# Fitting a nanobody to the strands and loop of Enterococcus Hfq

The target, the RNA chaperone Hfq from Enterococcus: MENRTTERQKAFRPKRPVKRMPNQRELLERKKGQLVKVAFLDGKMVTGTLLEIGKYECLLAVKEKEQPVIVYKHAIKYLY

The starting nanobody: EVQLVESGGGLVQAGGSLRLSCVASGITISRRSMAWYRQPPGNERDWVATISQNIAFYADSVKGRFTVSRDNAKNTLYLQMNSLEPEDTATYYCWDERNMIWGQGTLVTVSS

The predicted pose of the binder on its target:
């Protein structure tokens, strides 16, 4: 939208436009198509390519698996 | 030895279509995750699409325009690219998830 948007960017701060920290979904979206390491709460780890991000789960392409692996977000300790 | 050989690249006008091929040898592609990546000039390699078993996954930028498929009898992975845009200009690479190998790439140039 090109009306007075450029002037608003210059003026900056008509409201609370402050950029917040990316949430979990946004960080995961940046990793789609990338090789990721998933550490689970039970101590196990999986490495695979992040294919899709659902509300409660992720799908990974894993080297030894013929099908996408479903990884439930609530089981993840961290991912990188 | 496992090899992936891409072909089908070329010069095409915006709005046009191309089909890329990736012929695999030394492996059978029917039972593994295969993918397409692309590297625009001067940029890093970006994910385009993956086919795993019979399910296709796409980067948001190509969804609805590109289709990944495979012909198991020919051991060949395809990427049908429709409604091409100048931003699709890149070298396209085939990727085999299991062996973690790349093909040599095929150049696609989309002119406006």
């Amino acid at each position: 939208m090109e009306n007075r948007t450029t002037e608003r960017q210059k003026a900056f701060r008509p409201k609370r436009p402050v950029k917040r920290m990316p949430n979990q979904r946004e960080l995961l979206e940046r990793k789609k198509g990338q090789l990721v390491k998933v550490a689970f709460l039970d101590g196990k780890m999986v490495t695979g390519t992040l294919l899709e991000i659902g509300k409660y789960e992720c799908l990974l392409a894993v080297k030894e698996k013929e099908q996408p692996v479903i990884v439930y977000k609530h089981a993840i300790k961290y991912l990188y | 030895e496992v090899q992936l050989v891409e072909s089908g690249g070329g010069l095409v006008q915006a709005g046009g279509s191309l089909r890329l091929s990736c012929v695999a040898s030394g492996i059978t592609i029917s039972r593994r995750s295969m993918a397409w990546y692309r590297q625009p000039p001067g940029n890093e390699r970006d994910w385009v699409a993956t086919i795993s078993q019979n399910i296709a996954f796409y980067a948001d930028s190509v969804k609805g325009r590109f289709t990944v498929s495979r012909d198991n009898a020919k051991n060949t992975l395809y990427l049908q690219m429709n409604s091409l845009e100048p931003e699709d200009t890149a070298t396209y690479y085939c990727w085999d998830e299991r062996n973690m190998i790349w093909g040599q790439g095929t150049l696609v140039t989309v002119s406006s």

The site on Hfq combined a strand surface, including T49, L51, E52, L59 and A61, with a highly charged loop running from V62 to P68. At the start, the nanobody's CDR2 lay against Hfq L51, L59 and P68, its CDR1 reached Hfq E66, and its CDR3 met Hfq T49 and A61. Its framework rested on Hfq K32 and G33.

All structures and outcomes here were computed, not measured. Residues are numbered sequentially along each chain, and edits are always to the nanobody. Each mutant was built on the template, meaning the best design up to that point.

## CDR2 and CDR3 at the ends of the Hfq loop

The first mutant, S52->A + I55->K + E97->S + R98->L, was predicted to bind more weakly than the starting template. Nanobody S52 and I55 had rested against Hfq P68, while E97 had hydrogen-bonded to Hfq T49. Serine may have been too short to keep that bond, but the mutant could not be placed reliably, so the cause stayed open.

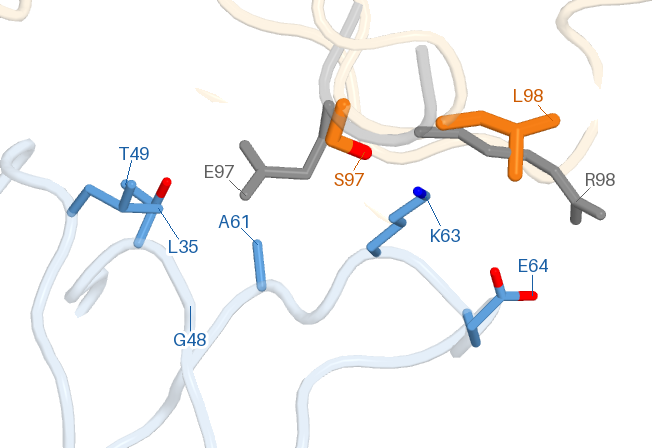
E97->S + R98->L overlaid on the template's pose near Hfq T49, A61 and K63, with old side chains gray, new ones orange and target residues blue. These views use one predicted model apiece and draw its polar contacts as dashes; the discussion ignores those that don't recur across predictions.

With R31->K + S52->V + E97->Q + M100->E installed, the nanobody was predicted to be a far superior binder, and it became the template. K31 still touched Hfq E66, though without arginine's salt bridge, and V52 covered Hfq Q67 as well as P68. Q97 kept the bond to Hfq T49, added one to the backbone of Hfq A61 and leaned on Hfq K63. That lysine also formed a salt bridge with E100, where methionine had found no steady partner.

Unlike a charged glutamate, glutamine can donate hydrogen bonds, which plausibly suited the exposed backbone. Still, no single edit could be credited.

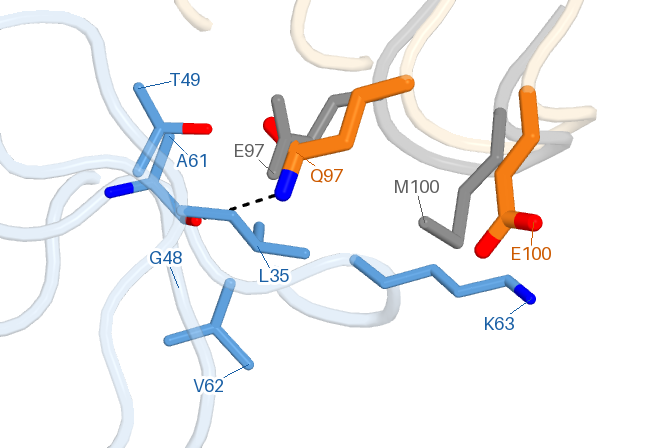
E97->Q + M100->E beside Hfq T49, A61 and K63.

Taken together, K31->R + S33->R + I55->V + Y58->F appeared to strongly disfavor predicted binding. No dependable complex emerged. Nanobody S33 had only grazed Hfq A61, so arginine may have lacked room there, while valine may have offered Hfq P68 less surface than I55 had.

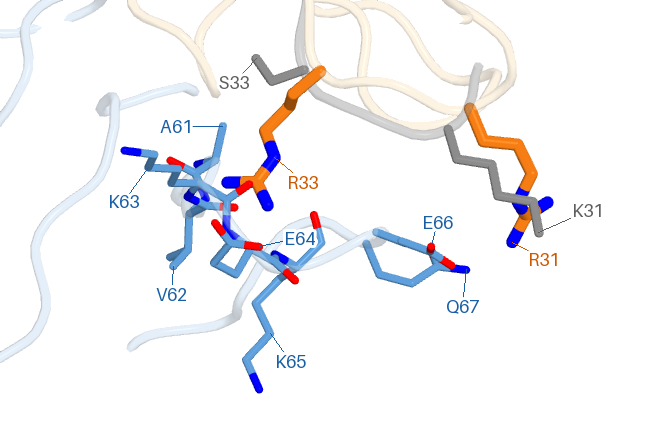
S33->R + K31->R overlaid on the template's pose along Hfq A61 to Q67.

## Around the loop's acidic tip and the nearby strands

Against Hfq, the R32->E mutant performed far worse than the template in the prediction. Neither side chain made a steady contact with the target. Elsewhere, nanobody Q53 traded its hydrogen bond to Hfq Q67 for simple packing, which hardly explained so large a drop.

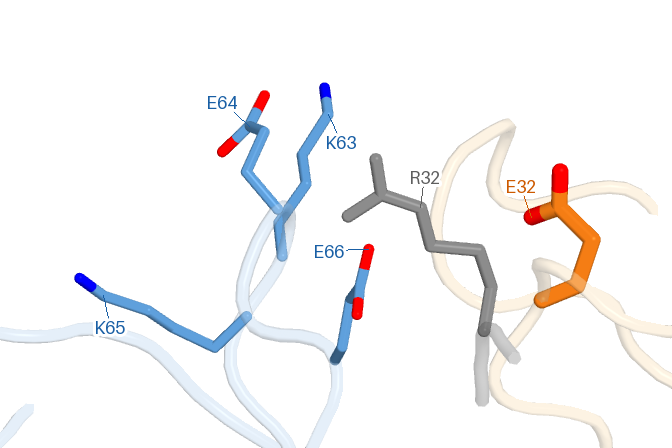
R32->E near Hfq K63, E64, K65 and E66.

The T50->A + Q53->S + Q97->F change seemed to hurt modelled binding badly. The mutant's position was uncertain, but all three original residues had been engaged: T50 with Hfq L51, Q53 with Hfq Q67, and Q97 with Hfq T49, A61 and K63. Phenylalanine cannot reproduce glutamine's hydrogen bonds, which probably contributed.

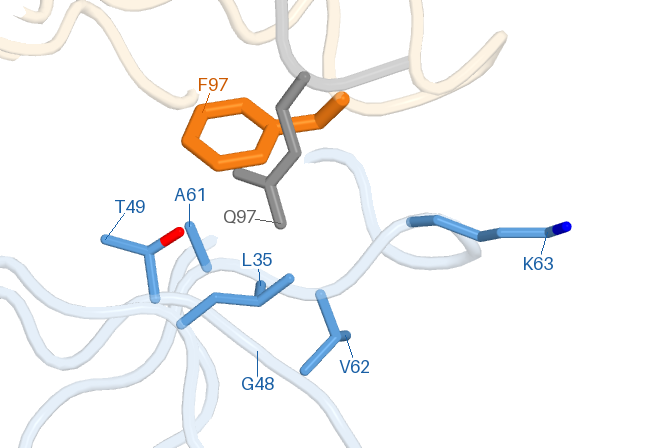
Q97->F among Hfq T49, A61 and K63.

Next came R32->K + F57->D + Y58->F + R98->L, expected to bind far more weakly than the template. Nanobody F57 had spread its ring across Hfq L51, E52, L59 and P68. No trustworthy pose was found, but aspartate would presumably fit poorly between leucines and another acid.

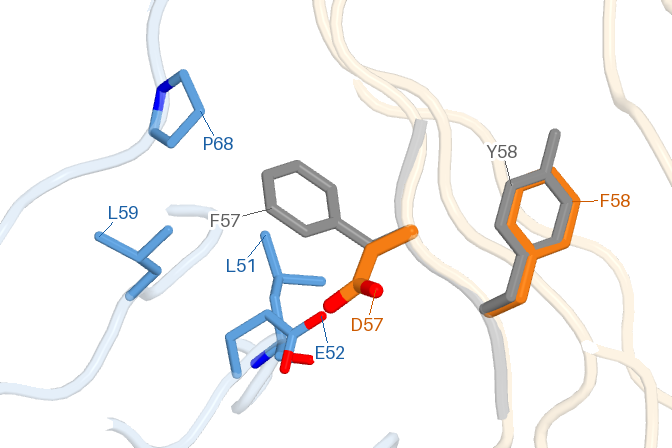
F57->D + Y58->F overlaid on the template's pose by Hfq L51, E52, L59 and P68.

With Q53->G installed, the nanobody was a superior binder by prediction, and this mutant became the template. The glutamine's hydrogen bond to Hfq Q67 gave way to a bond between the backbones of G53 and Hfq E66, and nanobody V52 gained contact with that same glutamate. Glycine's flexibility probably let CDR2 settle closer to the loop.

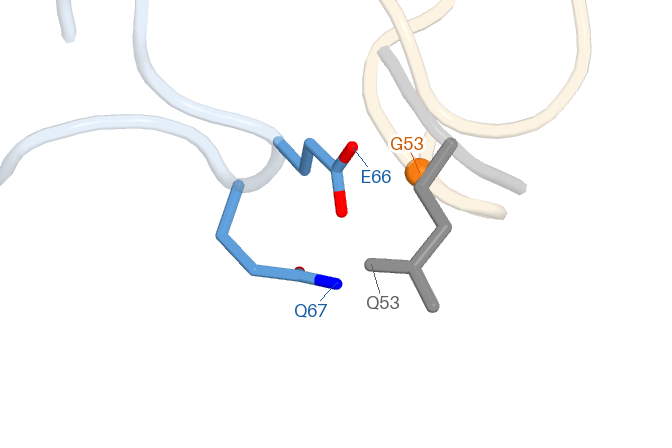
Q53->G beside Hfq E66 and Q67.

## The strand surface from T49 to A61

As a group, K31->H + F57->P + Q97->N appeared to weigh heavily against computed binding. H31 kept contact with Hfq E66, but P57 reached only Hfq L51 and E52, giving up L59 and P68. N97 lost glutamine's hydrogen bonds, and V52 slipped off Hfq E66. Asparagine carries the same amide on a chain one carbon shorter, so reach may have mattered as much as chemistry.

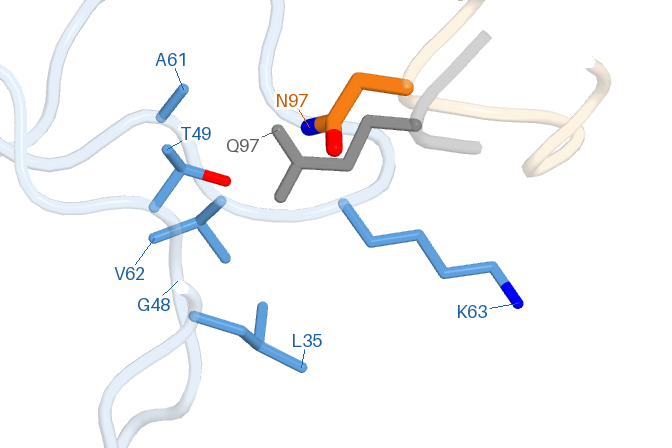
Q97->N near Hfq T49, A61, V62 and K63.

The V52->K + F57->Y + Y58->G + Q97->M mutant was predicted to perform far worse than the template. It had no convincing placement on Hfq. Lysine put a long, charged chain where compact V52 had met Hfq E66, Q67 and P68, and methionine removed the amide at position 97. Either could have been costly.

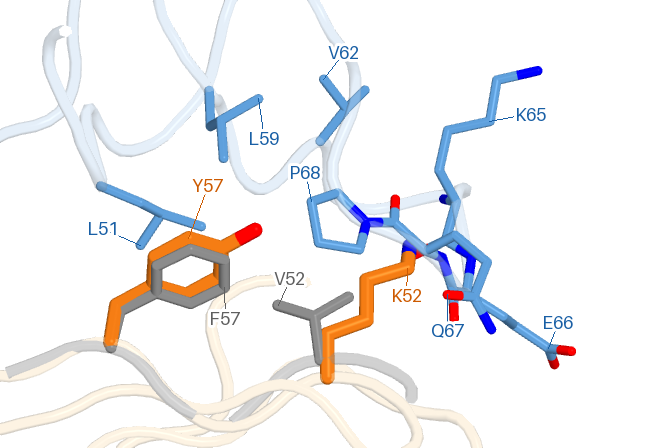
V52->K + F57->Y overlaid on the template's pose near Hfq L51, L59 and E66 to P68.

The K31->R + V52->F + G53->Q + Q97->F change seemed to do great harm to predicted binding. Its contacts could not be read with confidence. It removed both the glycine that had bonded to Hfq E66 and the amide that had bonded to Hfq T49 and A61, while F52 may have crowded the loop.

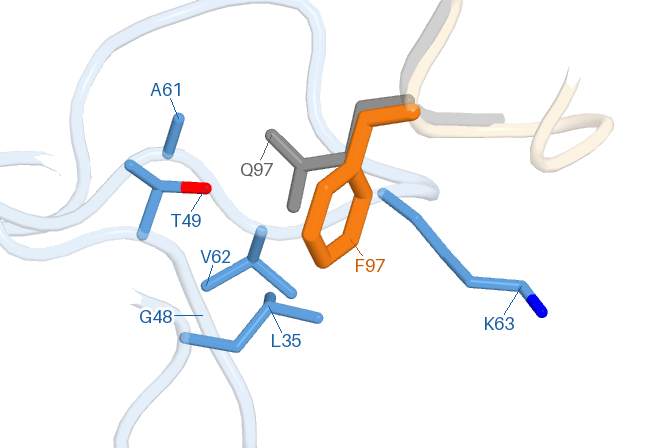
Q97->F overlaid on the template's pose by Hfq T49, A61 and K63.

So, K31->W + V52->D + F57->Q + Q97->M versus the template: the mutant was computed to bind far more weakly. Again the pose was unresolved. Aspartate would have brought a negative charge toward Hfq E66, and glutamine would have replaced the ring covering Hfq L51 and L59. Both were plausible liabilities, alongside the loss of Q97.

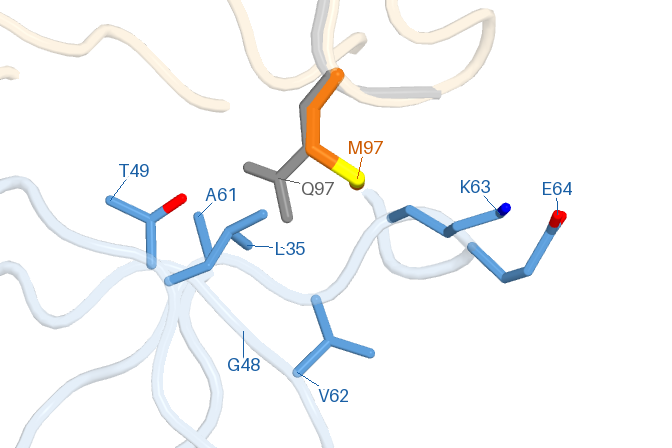
Q97->M overlaid on the template's pose near Hfq T49, A61 and K63.

Carrying S33->Y + T50->W + V52->L + E100->D, the nanobody was predicted to be a far inferior binder. Small side chains facing Hfq A61, L51 and P68 all grew, so crowding was a reasonable guess, with no reliable structure to confirm it. Nanobody E100 had no steady contact to lose in this template.

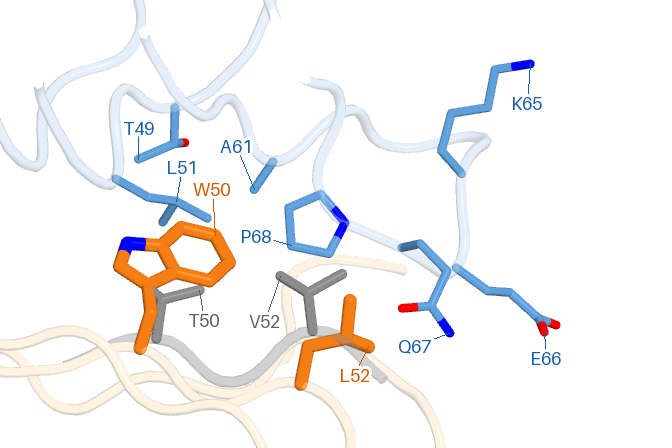
V52->L + T50->W near Hfq L51, A61 and P68.

## CDR1 opposite Hfq E64 and E66

Taken on its own, R32->E, now in the template containing G53, appeared to disfavor predicted binding. Position 32 again had no steady partner before or after. Nanobody K31 and V52 lost contact with Hfq E66, and Q97 with Hfq K63, suggesting an indirect shift against the loop.

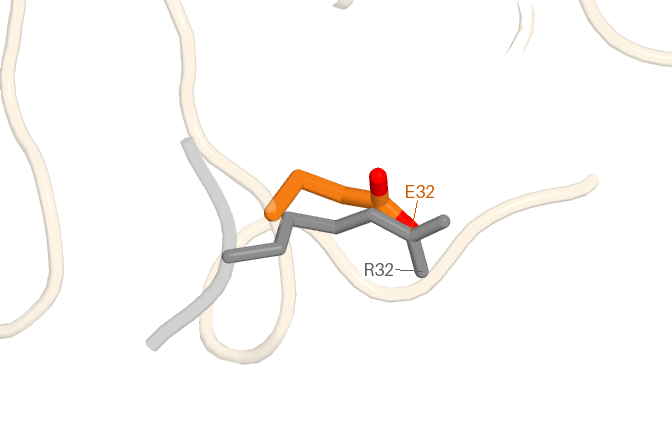
R32->E, with no Hfq residue close enough to be drawn.

Against Hfq, R32->E + S33->A + N99->T performed better than the template in the prediction, and replaced it. This time E32 lay against Hfq E64 and hydrogen-bonded to its backbone. A33 only brushed Hfq A61, as serine had, and position 99 remained without a steady contact. Nanobody Q97 moved its backbone bond from Hfq A61 to V62.

Since R32->E alone had twice lowered predicted binding, the gain evidently depended on one or both companion edits. They may have adjusted the nanobody's loops, though their own contacts did not show how.

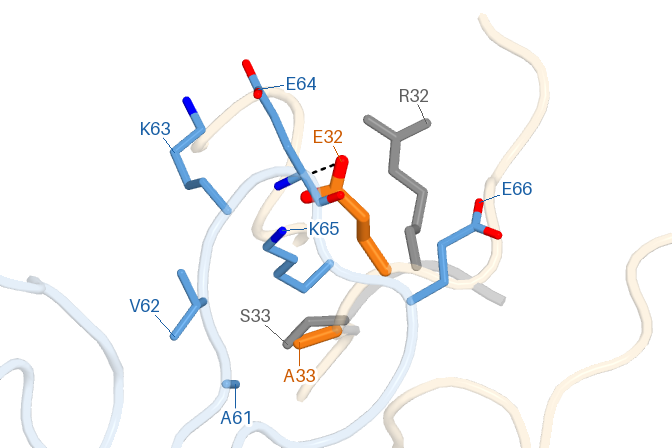
R32->E + S33->A along Hfq A61 to E66.

## The patch around L51, L59 and P68

The V52->I + G53->D + F57->Q + Q97->I change seemed to hurt computed binding severely. No firm pose resulted. The edits removed the ring over the Hfq leucines and the amide bonded to Hfq V62, and put an acid where glycine had approached Hfq E66. Their separate costs could not be told apart.

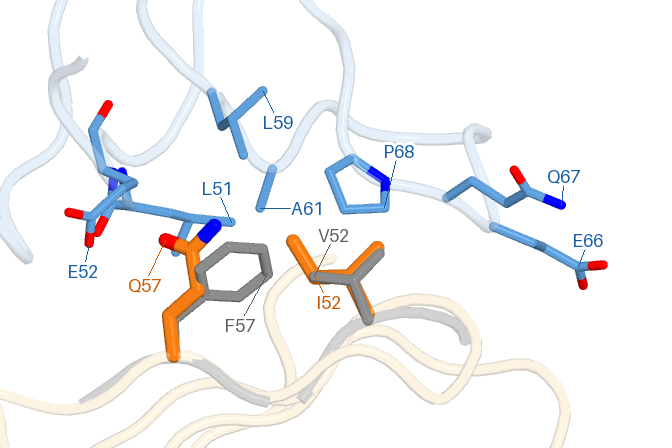
V52->I + F57->Q overlaid on the template's pose by Hfq L51, L59 and P68.

Compared with the template, K31->R + F57->G + Y58->R was expected to bind far more weakly. R31 kept contact with Hfq E66, but G57 barely reached Hfq L51, and R58 only skimmed Hfq K32, L51 and E52. Nanobody V52 picked up Hfq A61, while Q97 lost Hfq K63. Uncovering the hydrophobic patch beneath F57 was the likeliest cause.

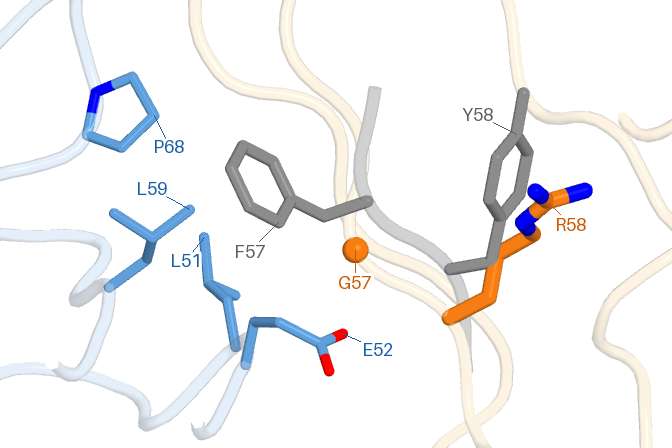
F57->G + Y58->R over Hfq L51, E52, L59 and P68.

With I55->R + R98->P + E100->D installed, the nanobody was predicted to be a roughly equivalent binder, so the template stayed. R55 rested on Hfq P68 as isoleucine had, perhaps through its hydrocarbon stem, and P98 grazed Hfq K63 much like arginine. The shorter D100 lost the salt bridge that E100 made to Hfq K63 in this template. Q97 also left that lysine and returned its backbone bond from Hfq V62 to A61. The lysine contacts were apparently dispensable here, or their loss was offset.

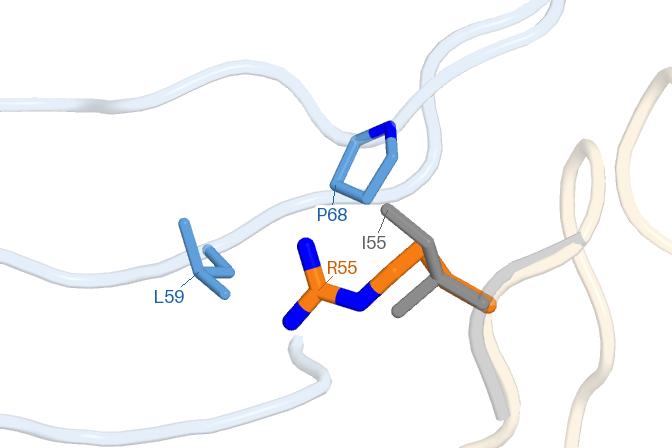
I55->R beside Hfq L59 and P68.

## What Hfq wants from a binder

The best design carried R31->K + R32->E + S33->A + S52->V + Q53->G + E97->Q + N99->T + M100->E. It had a confidently modelled interface and was predicted to bind far better than the starting nanobody.

Its sequence: EVQLVESGGGLVQAGGSLRLSCVASGITISKEAMAWYRQPPGNERDWVATIVGNIAFYADSVKGRFTVSRDNAKNTLYLQMNSLEPEDTATYYCWDQRTEIWGQGTLVTVSS

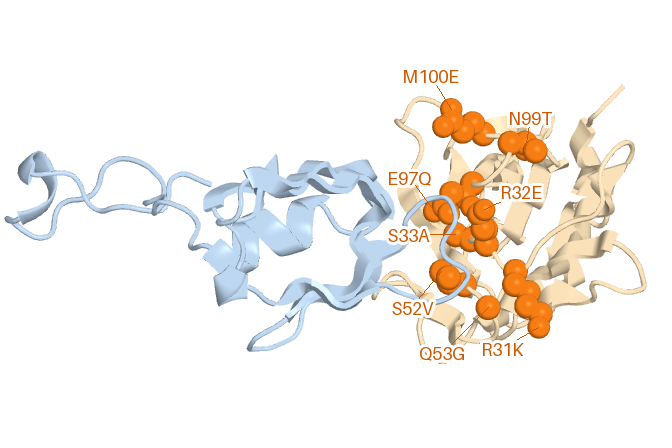
The whole final complex, with Hfq pale blue, the nanobody pale orange and the side chains that differ from the start as orange spheres.

Over the strands, the predictions favored nanobody F57 covering Hfq L51 and L59, with a small T50 alongside, and Q97 offering a long amide to the Hfq backbone at A61 or V62. Every mutant that replaced F57 or Q97 fared far worse, although each carried other edits too. Framework residues Y37, W47 and D60 held contacts with Hfq K32 and G33 but were never varied.

Along the loop, the predictions favored a close approach to the backbone, with a compact V52 and a flexible G53. That glycine was the only improvement isolated as a single edit. E32 was favored only in company with A33 and T99, while positions 55, 98 and 100 tolerated at least one joint change.

The predictions argued against stripping the ring from position 57, shortening or removing the amide at 97, and introducing E32 alone. More tentatively, they disfavored bulk at 33 and 50, and large or charged side chains at 52.